# Mutating a minibinder against a Rap1a immunity protein

The target is a Rap1a immunity protein domain-containing protein from Citrobacter.

Target sequence: MNTIAKLILTFSLYIPLVSHAENTEEFNGDYLLNGYELYEKDHNAIYQLPASAAFSGYVRGIVTVLSAEKDICISDPFDINQAFDVVGSLLKTNPQERNNLPAVIVAEALVEKYPCSPNGPSQRN

Starting binder sequence: MSEREVAERLLERFGIELSEAKRQVVKERTLDILAAIERGEDYKAYLQGFFGFLRFLFIYEGKEEEFEEFKRELLEIVEEYARRQ

Structure prediction before any mutation:
Amino acid sequence: MNTIAKLILTFSLYIPLVSHAENTEEFNGDYLLNGYELYEKDHNAIYQLPASAAFSGYVRGIVTVLSAEKDICISDPFDINQAFDVVGSLLKTNPQERNNLPAVIVAEALVEKYPCSPNGPSQRN
Amino acid sequence: MSEREVAERLLERFGIELSEAKRQVVKERTLDILAAIERGEDYKAYLQGFFGFLRFLFIYEGKEEEFEEFKRELLEIVEEYARRQ
């Protein structure tokens, strides 16, 4: 069972409990999108603005783990800004995705963009 | 107990397996937060993002229900460090 399947299975069993536990300013898809939009306006935002730094650090951390686990495959040279844009574009063009857990949002975007099989089972490009 | 290693040690106490890649990310994010605290910056937003990643690690291991206790323990350590600065 790969990392994405583990996330989906665990997520399905956990969703009701998470919803009841998180009632403060939440690290959700809207928060993630806000951090991306700040970066989109000024790429230095990831070094200067906490929300944008949170977005960039989050995406970079998941890229690092998924790549090391072979759940995504990244060719050299790798441009982390492309990963930021892949995640941000998914959020901007699919408002319904903002309701998913941030880990699911980021992982699904990255698997679609960086499949380990050139002919990926369900996606092209 | 070094603050630079506190997140790694606490993760291991909670049974989270730390491959080299996971350990690298945890270490780098911990250092970023400590640096923000030392500079007097708003470290809490950085910490919020870090907790998001740490929750991902707990979900990855099938231990999501244990995350809130981990978060409480780590937050106390970080806030104590901030008070000393």

All structures and outcomes here are computed, and none has been checked by experiment.

## A45L and F56K

What happens when the binder's third helix takes A45L and F56K together?

The result is a large predicted loss, and the starting design stays the baseline, the best design so far. Binder A45 lies against target P50 and binder F56 against target I62, but the mutant cannot be placed reliably. Leucine may crowd the proline, and lysine brings charge to a nonpolar contact. Either could be responsible.

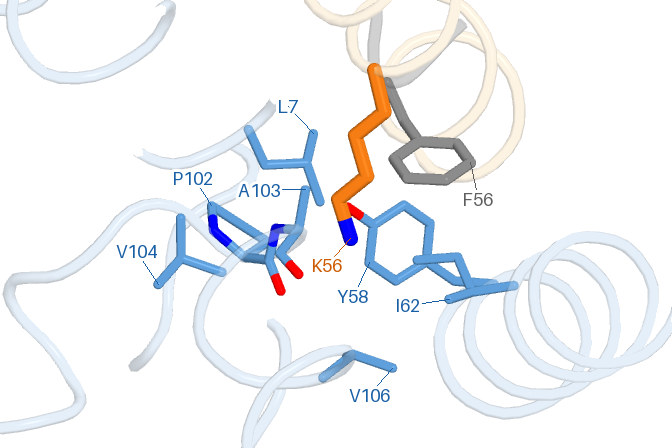
F56K near target Y58, I62 and A103, with the old side chain gray, the new one orange and target residues blue. In every panel, a dashed line is a polar contact in that particular model; the text follows the consensus of the predictions, so the two can differ.

## F56Y

How does the binder respond to F56Y, which adds only a hydroxyl?

It underperforms in silico, and F56 stays. Phenylalanine rests on target I62, whereas the tyrosine mutant has no dependable binding position. The hydroxyl may lack room or a hydrogen-bond partner on this nonpolar surface.

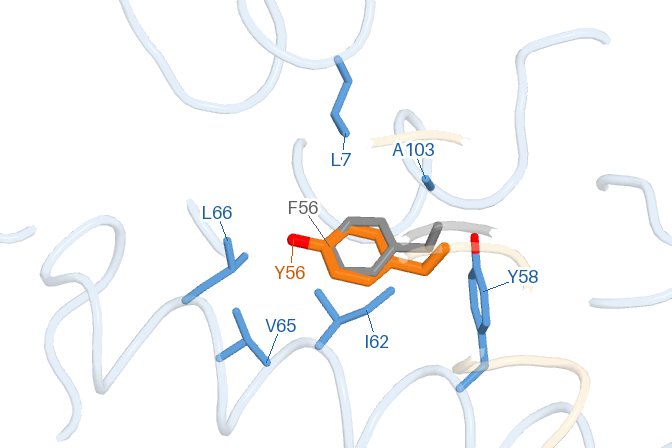
F56Y near target I62, V65 and L66.

## E65N

Does it matter if E65N removes a charge from the binder's fourth helix?

The prediction is essentially unchanged, and the baseline stands. Glutamate only grazes target Y14, and asparagine makes no lasting contact, so there is probably little to lose.

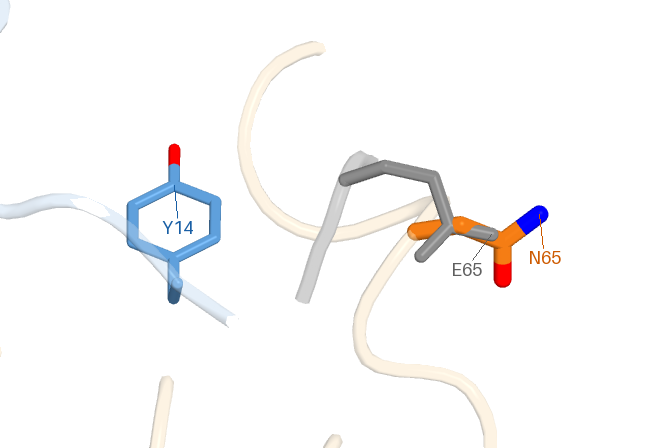
E65N beside target Y14.

## Q48L

What follows from Q48L, a polar-to-nonpolar swap in the binder's third helix?

The mutant is far superior by the score and becomes the baseline. Glutamine hydrogen-bonds to the backbone of target E25 and touches target F27 and Y31. Leucine gives up that bond but nestles against all three, plus target E26. Binder F53 also gains contact with target I62, and binder F56 and Y60 with target L66. A compact hydrocarbon apparently suits the two aromatic rings well enough to outweigh the lost bond.

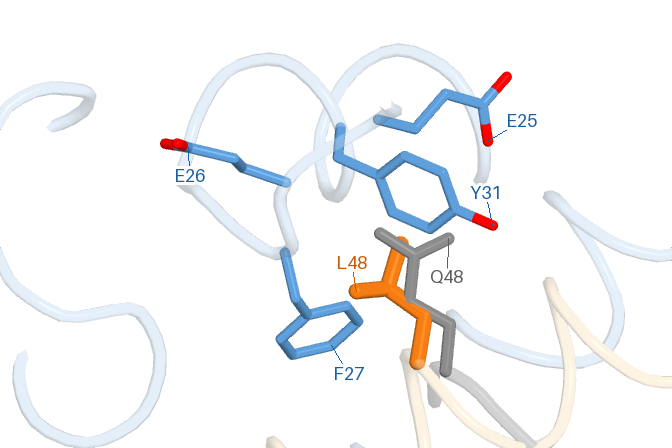
Q48L with target E25, E26, F27 and Y31.

## K27E

What is the effect of reversing a charge in the binder's second helix with K27E?

The two designs come out about level, so K27 stays. Neither side chain keeps in contact with the target. Nearby binder R29 loses its contact and backbone hydrogen bond with target G57, at no evident cost.

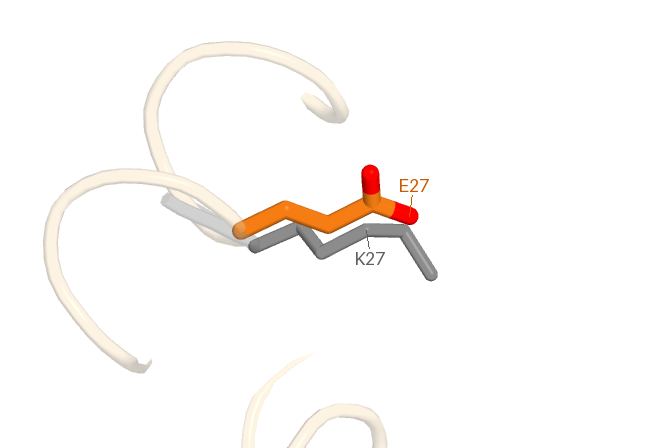
K27E, with no target residue close enough to draw.

## K22I and L48R

How does the binder fare with K22I in its second helix and L48R in its third?

This pair is expected to reduce affinity sharply and is dropped. In the baseline, binder K22 leans on target V65, and binder L48 on target E25, E26, F27 and Y31. The mutant's placement is uncertain. Arginine might pair with the glutamates, but it also replaces a compact nonpolar contact with a long, charged side chain. Its effect cannot be separated from that of K22I.

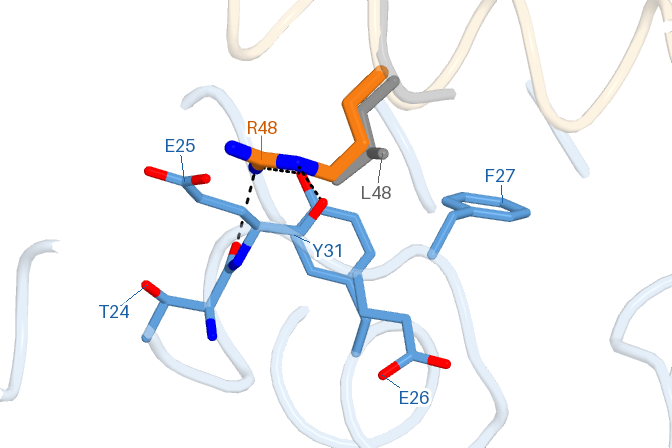
L48R near target E25, E26, F27 and Y31.

## A36L

What does A36L, a larger side chain in the binder's second helix, do?

It outperforms the baseline in silico and is carried forward with Q48L. Neither alanine nor leucine touches the target consistently, so the contacts do not explain the gain. Better packing within the binder is one possibility.

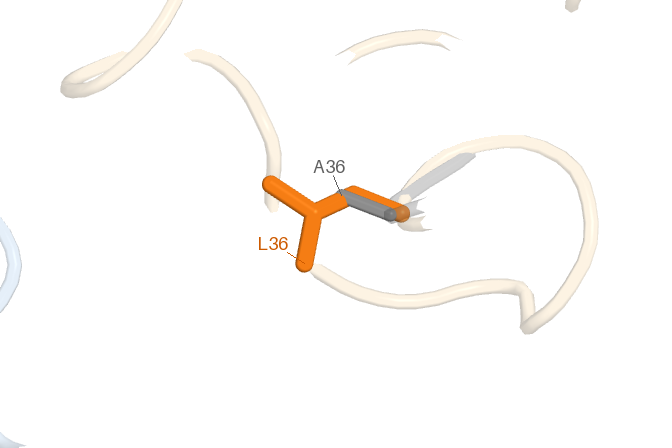
A36L, with no target residue within drawing range.

## L48F

How does an aromatic ring compare with leucine when the binder takes L48F?

The mutant is far inferior by the score, and L48 remains. Leucine sits against target F27 and Y31, but phenylalanine meets target P50 instead as the binder shifts. Binder R55 picks up target F27, while binder V25 leaves target G61 and T64 and binder S19 loses its hydrogen bond to target E69. The ring seems too bulky for leucine's place.

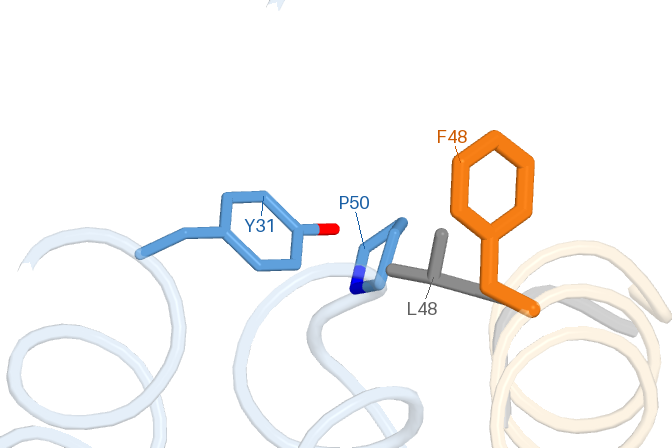
L48F with target Y31 and P50.

## F56L

What comes of F56L, which keeps this third-helix binder position nonpolar?

A large predicted loss follows, so F56 is retained. Its ring now spans target I62, V65, L66 and A103, and with leucine no trustworthy complex emerges. Together with F56Y, this suggests that the patch needs both the breadth and the nonpolar edge of phenylalanine.

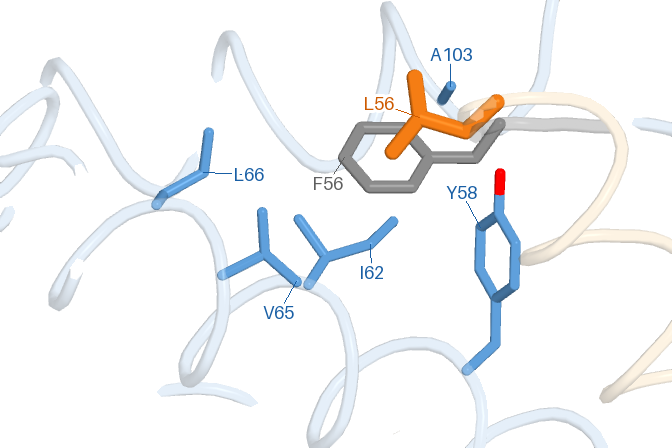
F56L near target I62, V65, L66 and A103.

## A45V

What changes when A45V adds two methyl groups in the binder's third helix?

Predicted affinity falls steeply, and alanine stays. Both residues touch target P50, so the contacts alone do not account for the drop. Valine may hold the helix too far from the proline, and its branched side chain is also less suited to a helix.

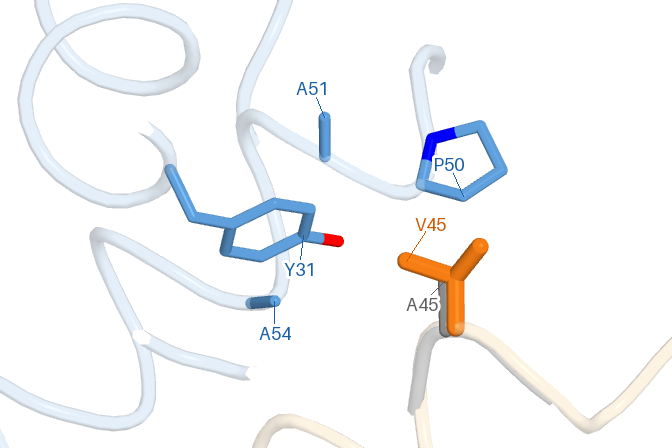
A45V near target Y31, P50, A51 and A54.

## F53I

Where does F53I, in the middle of the binder's third helix, leave the design?

It underperforms badly in silico and is discarded. Phenylalanine covers target Y58, G61, I62 and V65, while isoleucine reaches only Y58. Glycine has no side chain, so G61 probably leaves a shallow hollow that a broad ring fills better.

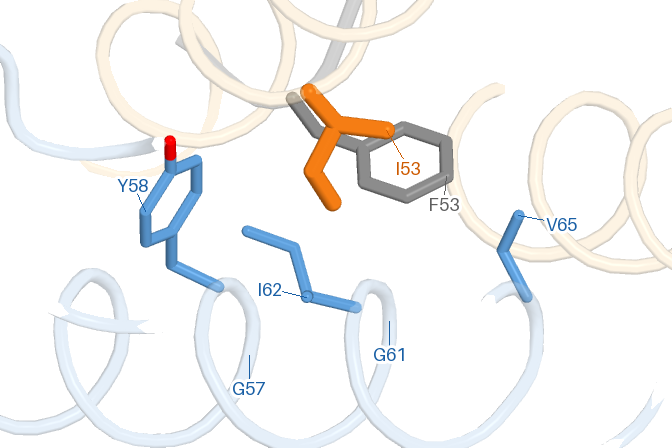
F53I with target Y58, G61, I62 and V65.

## Y46A and E64P

What is the outcome of Y46A in the binder's third helix, combined with E64P early in its fourth?

The pair gives a predicted gain, and both mutations join the baseline. Tyrosine touches target P50 and A53, contacts that alanine gives up. At binder position 64, neither the baseline's glutamate nor proline holds a steady target contact. Elsewhere, binder K22 gains a salt bridge with target E69. The binder may settle differently, and proline is often tolerated near a helix start, but neither mutation can be credited alone.

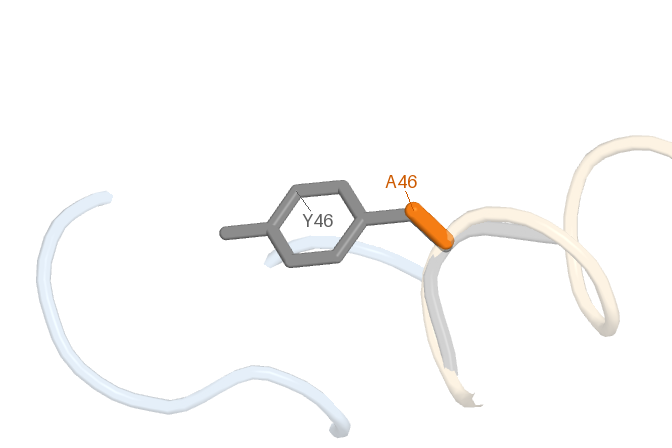
Y46A, with no target residue near enough to show.

## A45M and F56A

What happens when A45M enlarges one side chain of the binder's third helix and F56A shrinks another?

The mutant is heavily inferior by the score and is set aside. Methionine extends the contact with target P50 to target L49 and A53. Alanine at 56 keeps target I62 but loses V65, L66 and A103. The binder shifts, and its V25, L48 and F53 part from target G61, E26 and Y58, respectively. Crowding at 45 and a gap at 56 could both contribute.

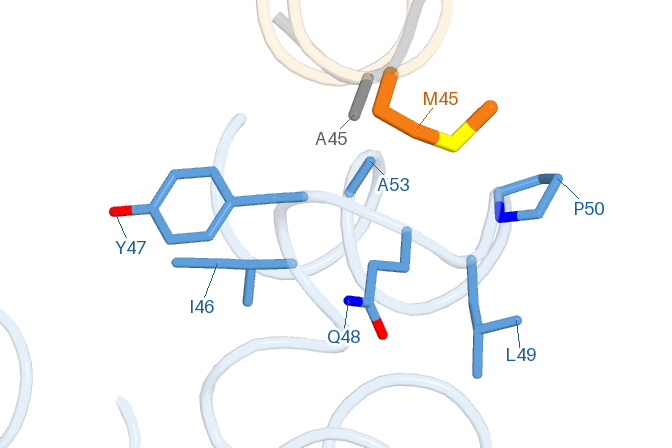
A45M near target L49, P50 and A53.

## G52I

How does the binder's third helix respond to a side chain introduced by G52I?

The mutation is expected to reduce affinity greatly, so glycine stays. Binder G52 just brushes target F27 and Y58, and the isoleucine mutant cannot be positioned with confidence. Such light contact need not mean spare room, since the helix may pass too close to these rings for a bulky side chain.

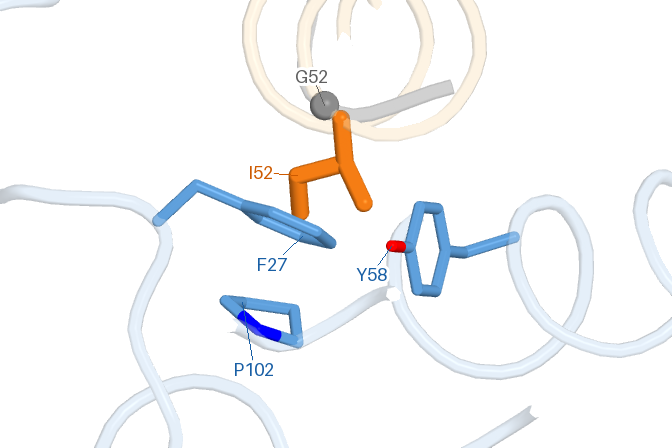
G52I near target F27, Y58 and P102.

## K22E and Y60M

What do K22E and Y60M, in the binder's second and third helices, do together?

They bring a large predicted loss and are not kept. Binder K22 touches target V65 and forms a salt bridge with target E69. Binder Y60 lies against target L66, E69 and D71, hydrogen-bonding to D71. The mutant has no reliable placement. Glutamate would likely repel E69, and methionine lacks the hydroxyl, though their separate costs are unknown.

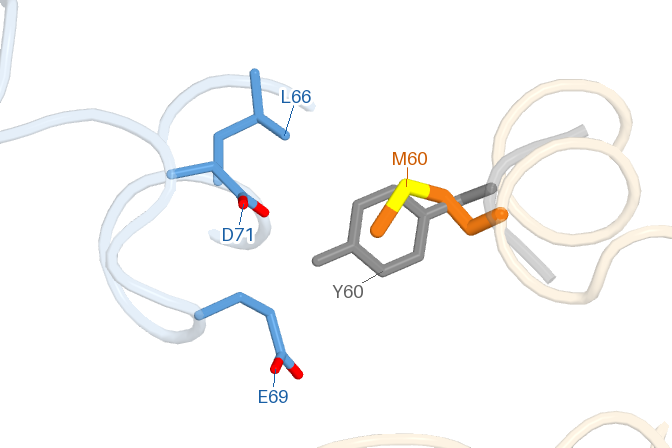
Y60M near target L66, E69 and D71.

## K71R and V78I

How much do two conservative swaps in the binder's fourth helix, K71R and V78I, matter?

The predicted outcome hardly moves, and the baseline holds. Neither position engages the target before or after. Binder I59 and P64 gain contacts with target T10 and Y14, while binder L48 and Y60 lose target E26 and L66. These changes may offset one another or simply matter little.

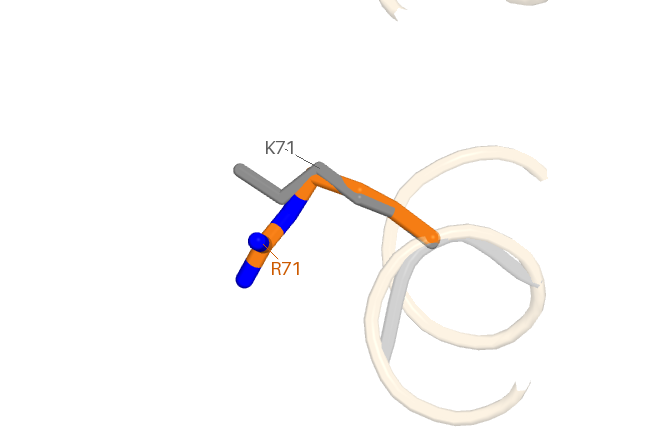
K71R, with no target residue close enough to appear.

## L48N

What results from L48N, which gives the binder a polar side chain of similar size?

The mutant underperforms by a wide margin in silico, so leucine stays. Leucine presses against target E26, F27 and Y31, whereas asparagine only skims the first two. The binder shifts, and its P64 meets target Y14. Alongside glutamine and phenylalanine, this suggests that position 48 needs both nonpolar character and moderate size.

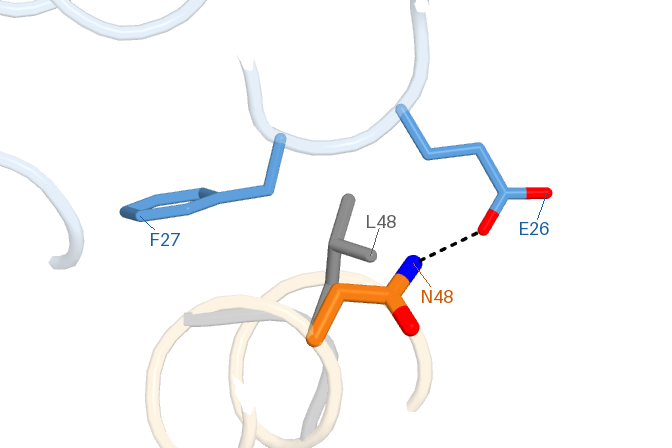
L48N beside target E26 and F27.

## G49H

What does G49H do, one turn along the binder's third helix from G52?

It is far inferior by the score, and G49 is kept. Glycine lightly touches target F27, A54 and Y58, while histidine leaves the complex poorly defined. The ring probably collides with the target where the two helices come close.

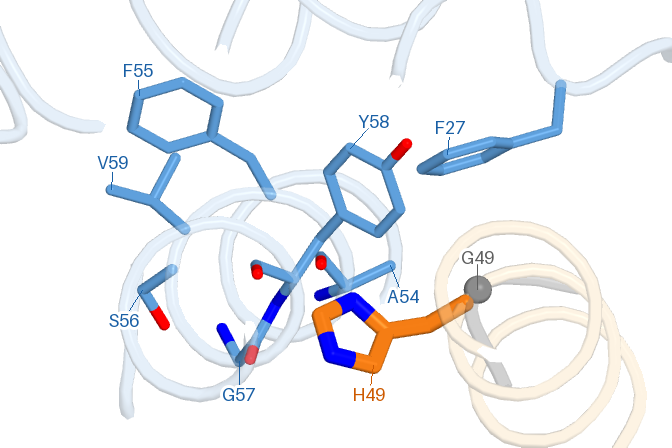
G49H near target F27, A54 and Y58.

## A21V and A45W

How does the binder do with A21V in its second helix and A45W in its third?

The pair is expected to reduce affinity substantially and is rejected. Valine firms up alanine's faint contact with target T64 and A68, and tryptophan still touches target P50. The binder shifts, however: its I59 gains target F11, its L48 loses target E26, and its Y60 loses target L66 and D71. Bulk at 45 is a plausible cause given A45V, but A21V is not tested alone.

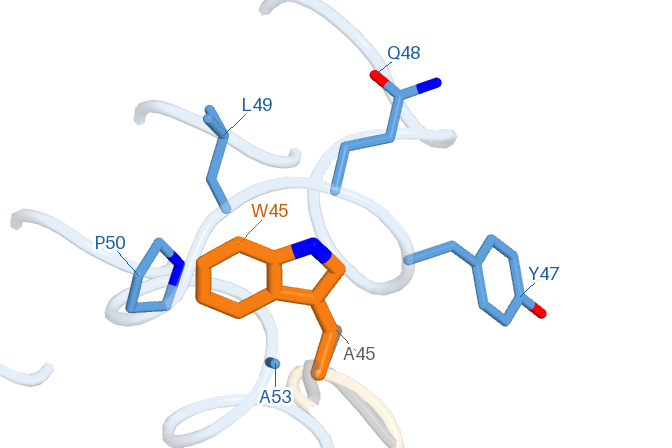
A45W near target L49, P50 and A53.

## The final design

The best design carries A36L, Y46A, Q48L and E64P. It far outperforms the start in silico, and its interface is predicted with confidence.

Final binder sequence: MSEREVAERLLERFGIELSEAKRQVVKERTLDILALIERGEDYKAALLGFFGFLRFLFIYEGKPEEFEEFKRELLEIVEEYARRQ

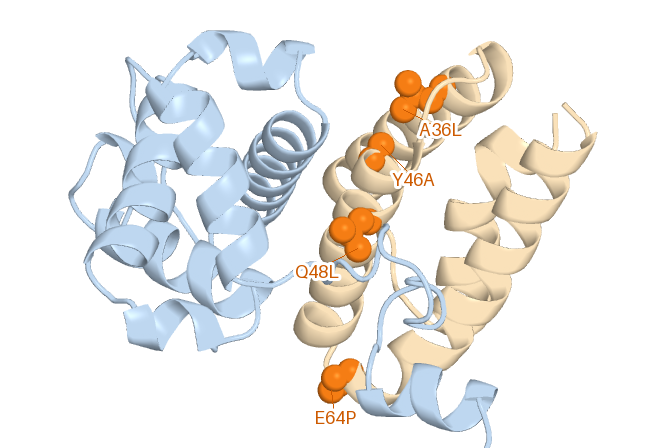
The final complex, with the target pale blue, the binder pale orange and side chains that differ from the start as orange spheres.

## What this target wants

The predictions favor a closely fitted, largely nonpolar face on the binder's third helix. Binder position 48 does best with leucine against target F27 and Y31, ahead of the polar or aromatic alternatives tried. Phenylalanine is favored at binder 53, over target Y58, G61, I62 and V65, and at binder 56, over target I62, V65, L66 and A103. Between and beside these anchors, the predictions favor small residues: alanine at 45 against target P50, and glycine at 49 and 52.

At the edge, the preferred design offers hydrogen-bond donors and positive charge to acidic residues. Binder S19 and K22 meet target E69, and binder Y60 meets target D71, although none is tested in isolation. Binder V25 adds nonpolar contact with target G61 and T64.

The changes to avoid, by these predictions, are added bulk at binder 45, 49 or 52, smaller side chains at 53 or 56, and polar groups at 48 or 56.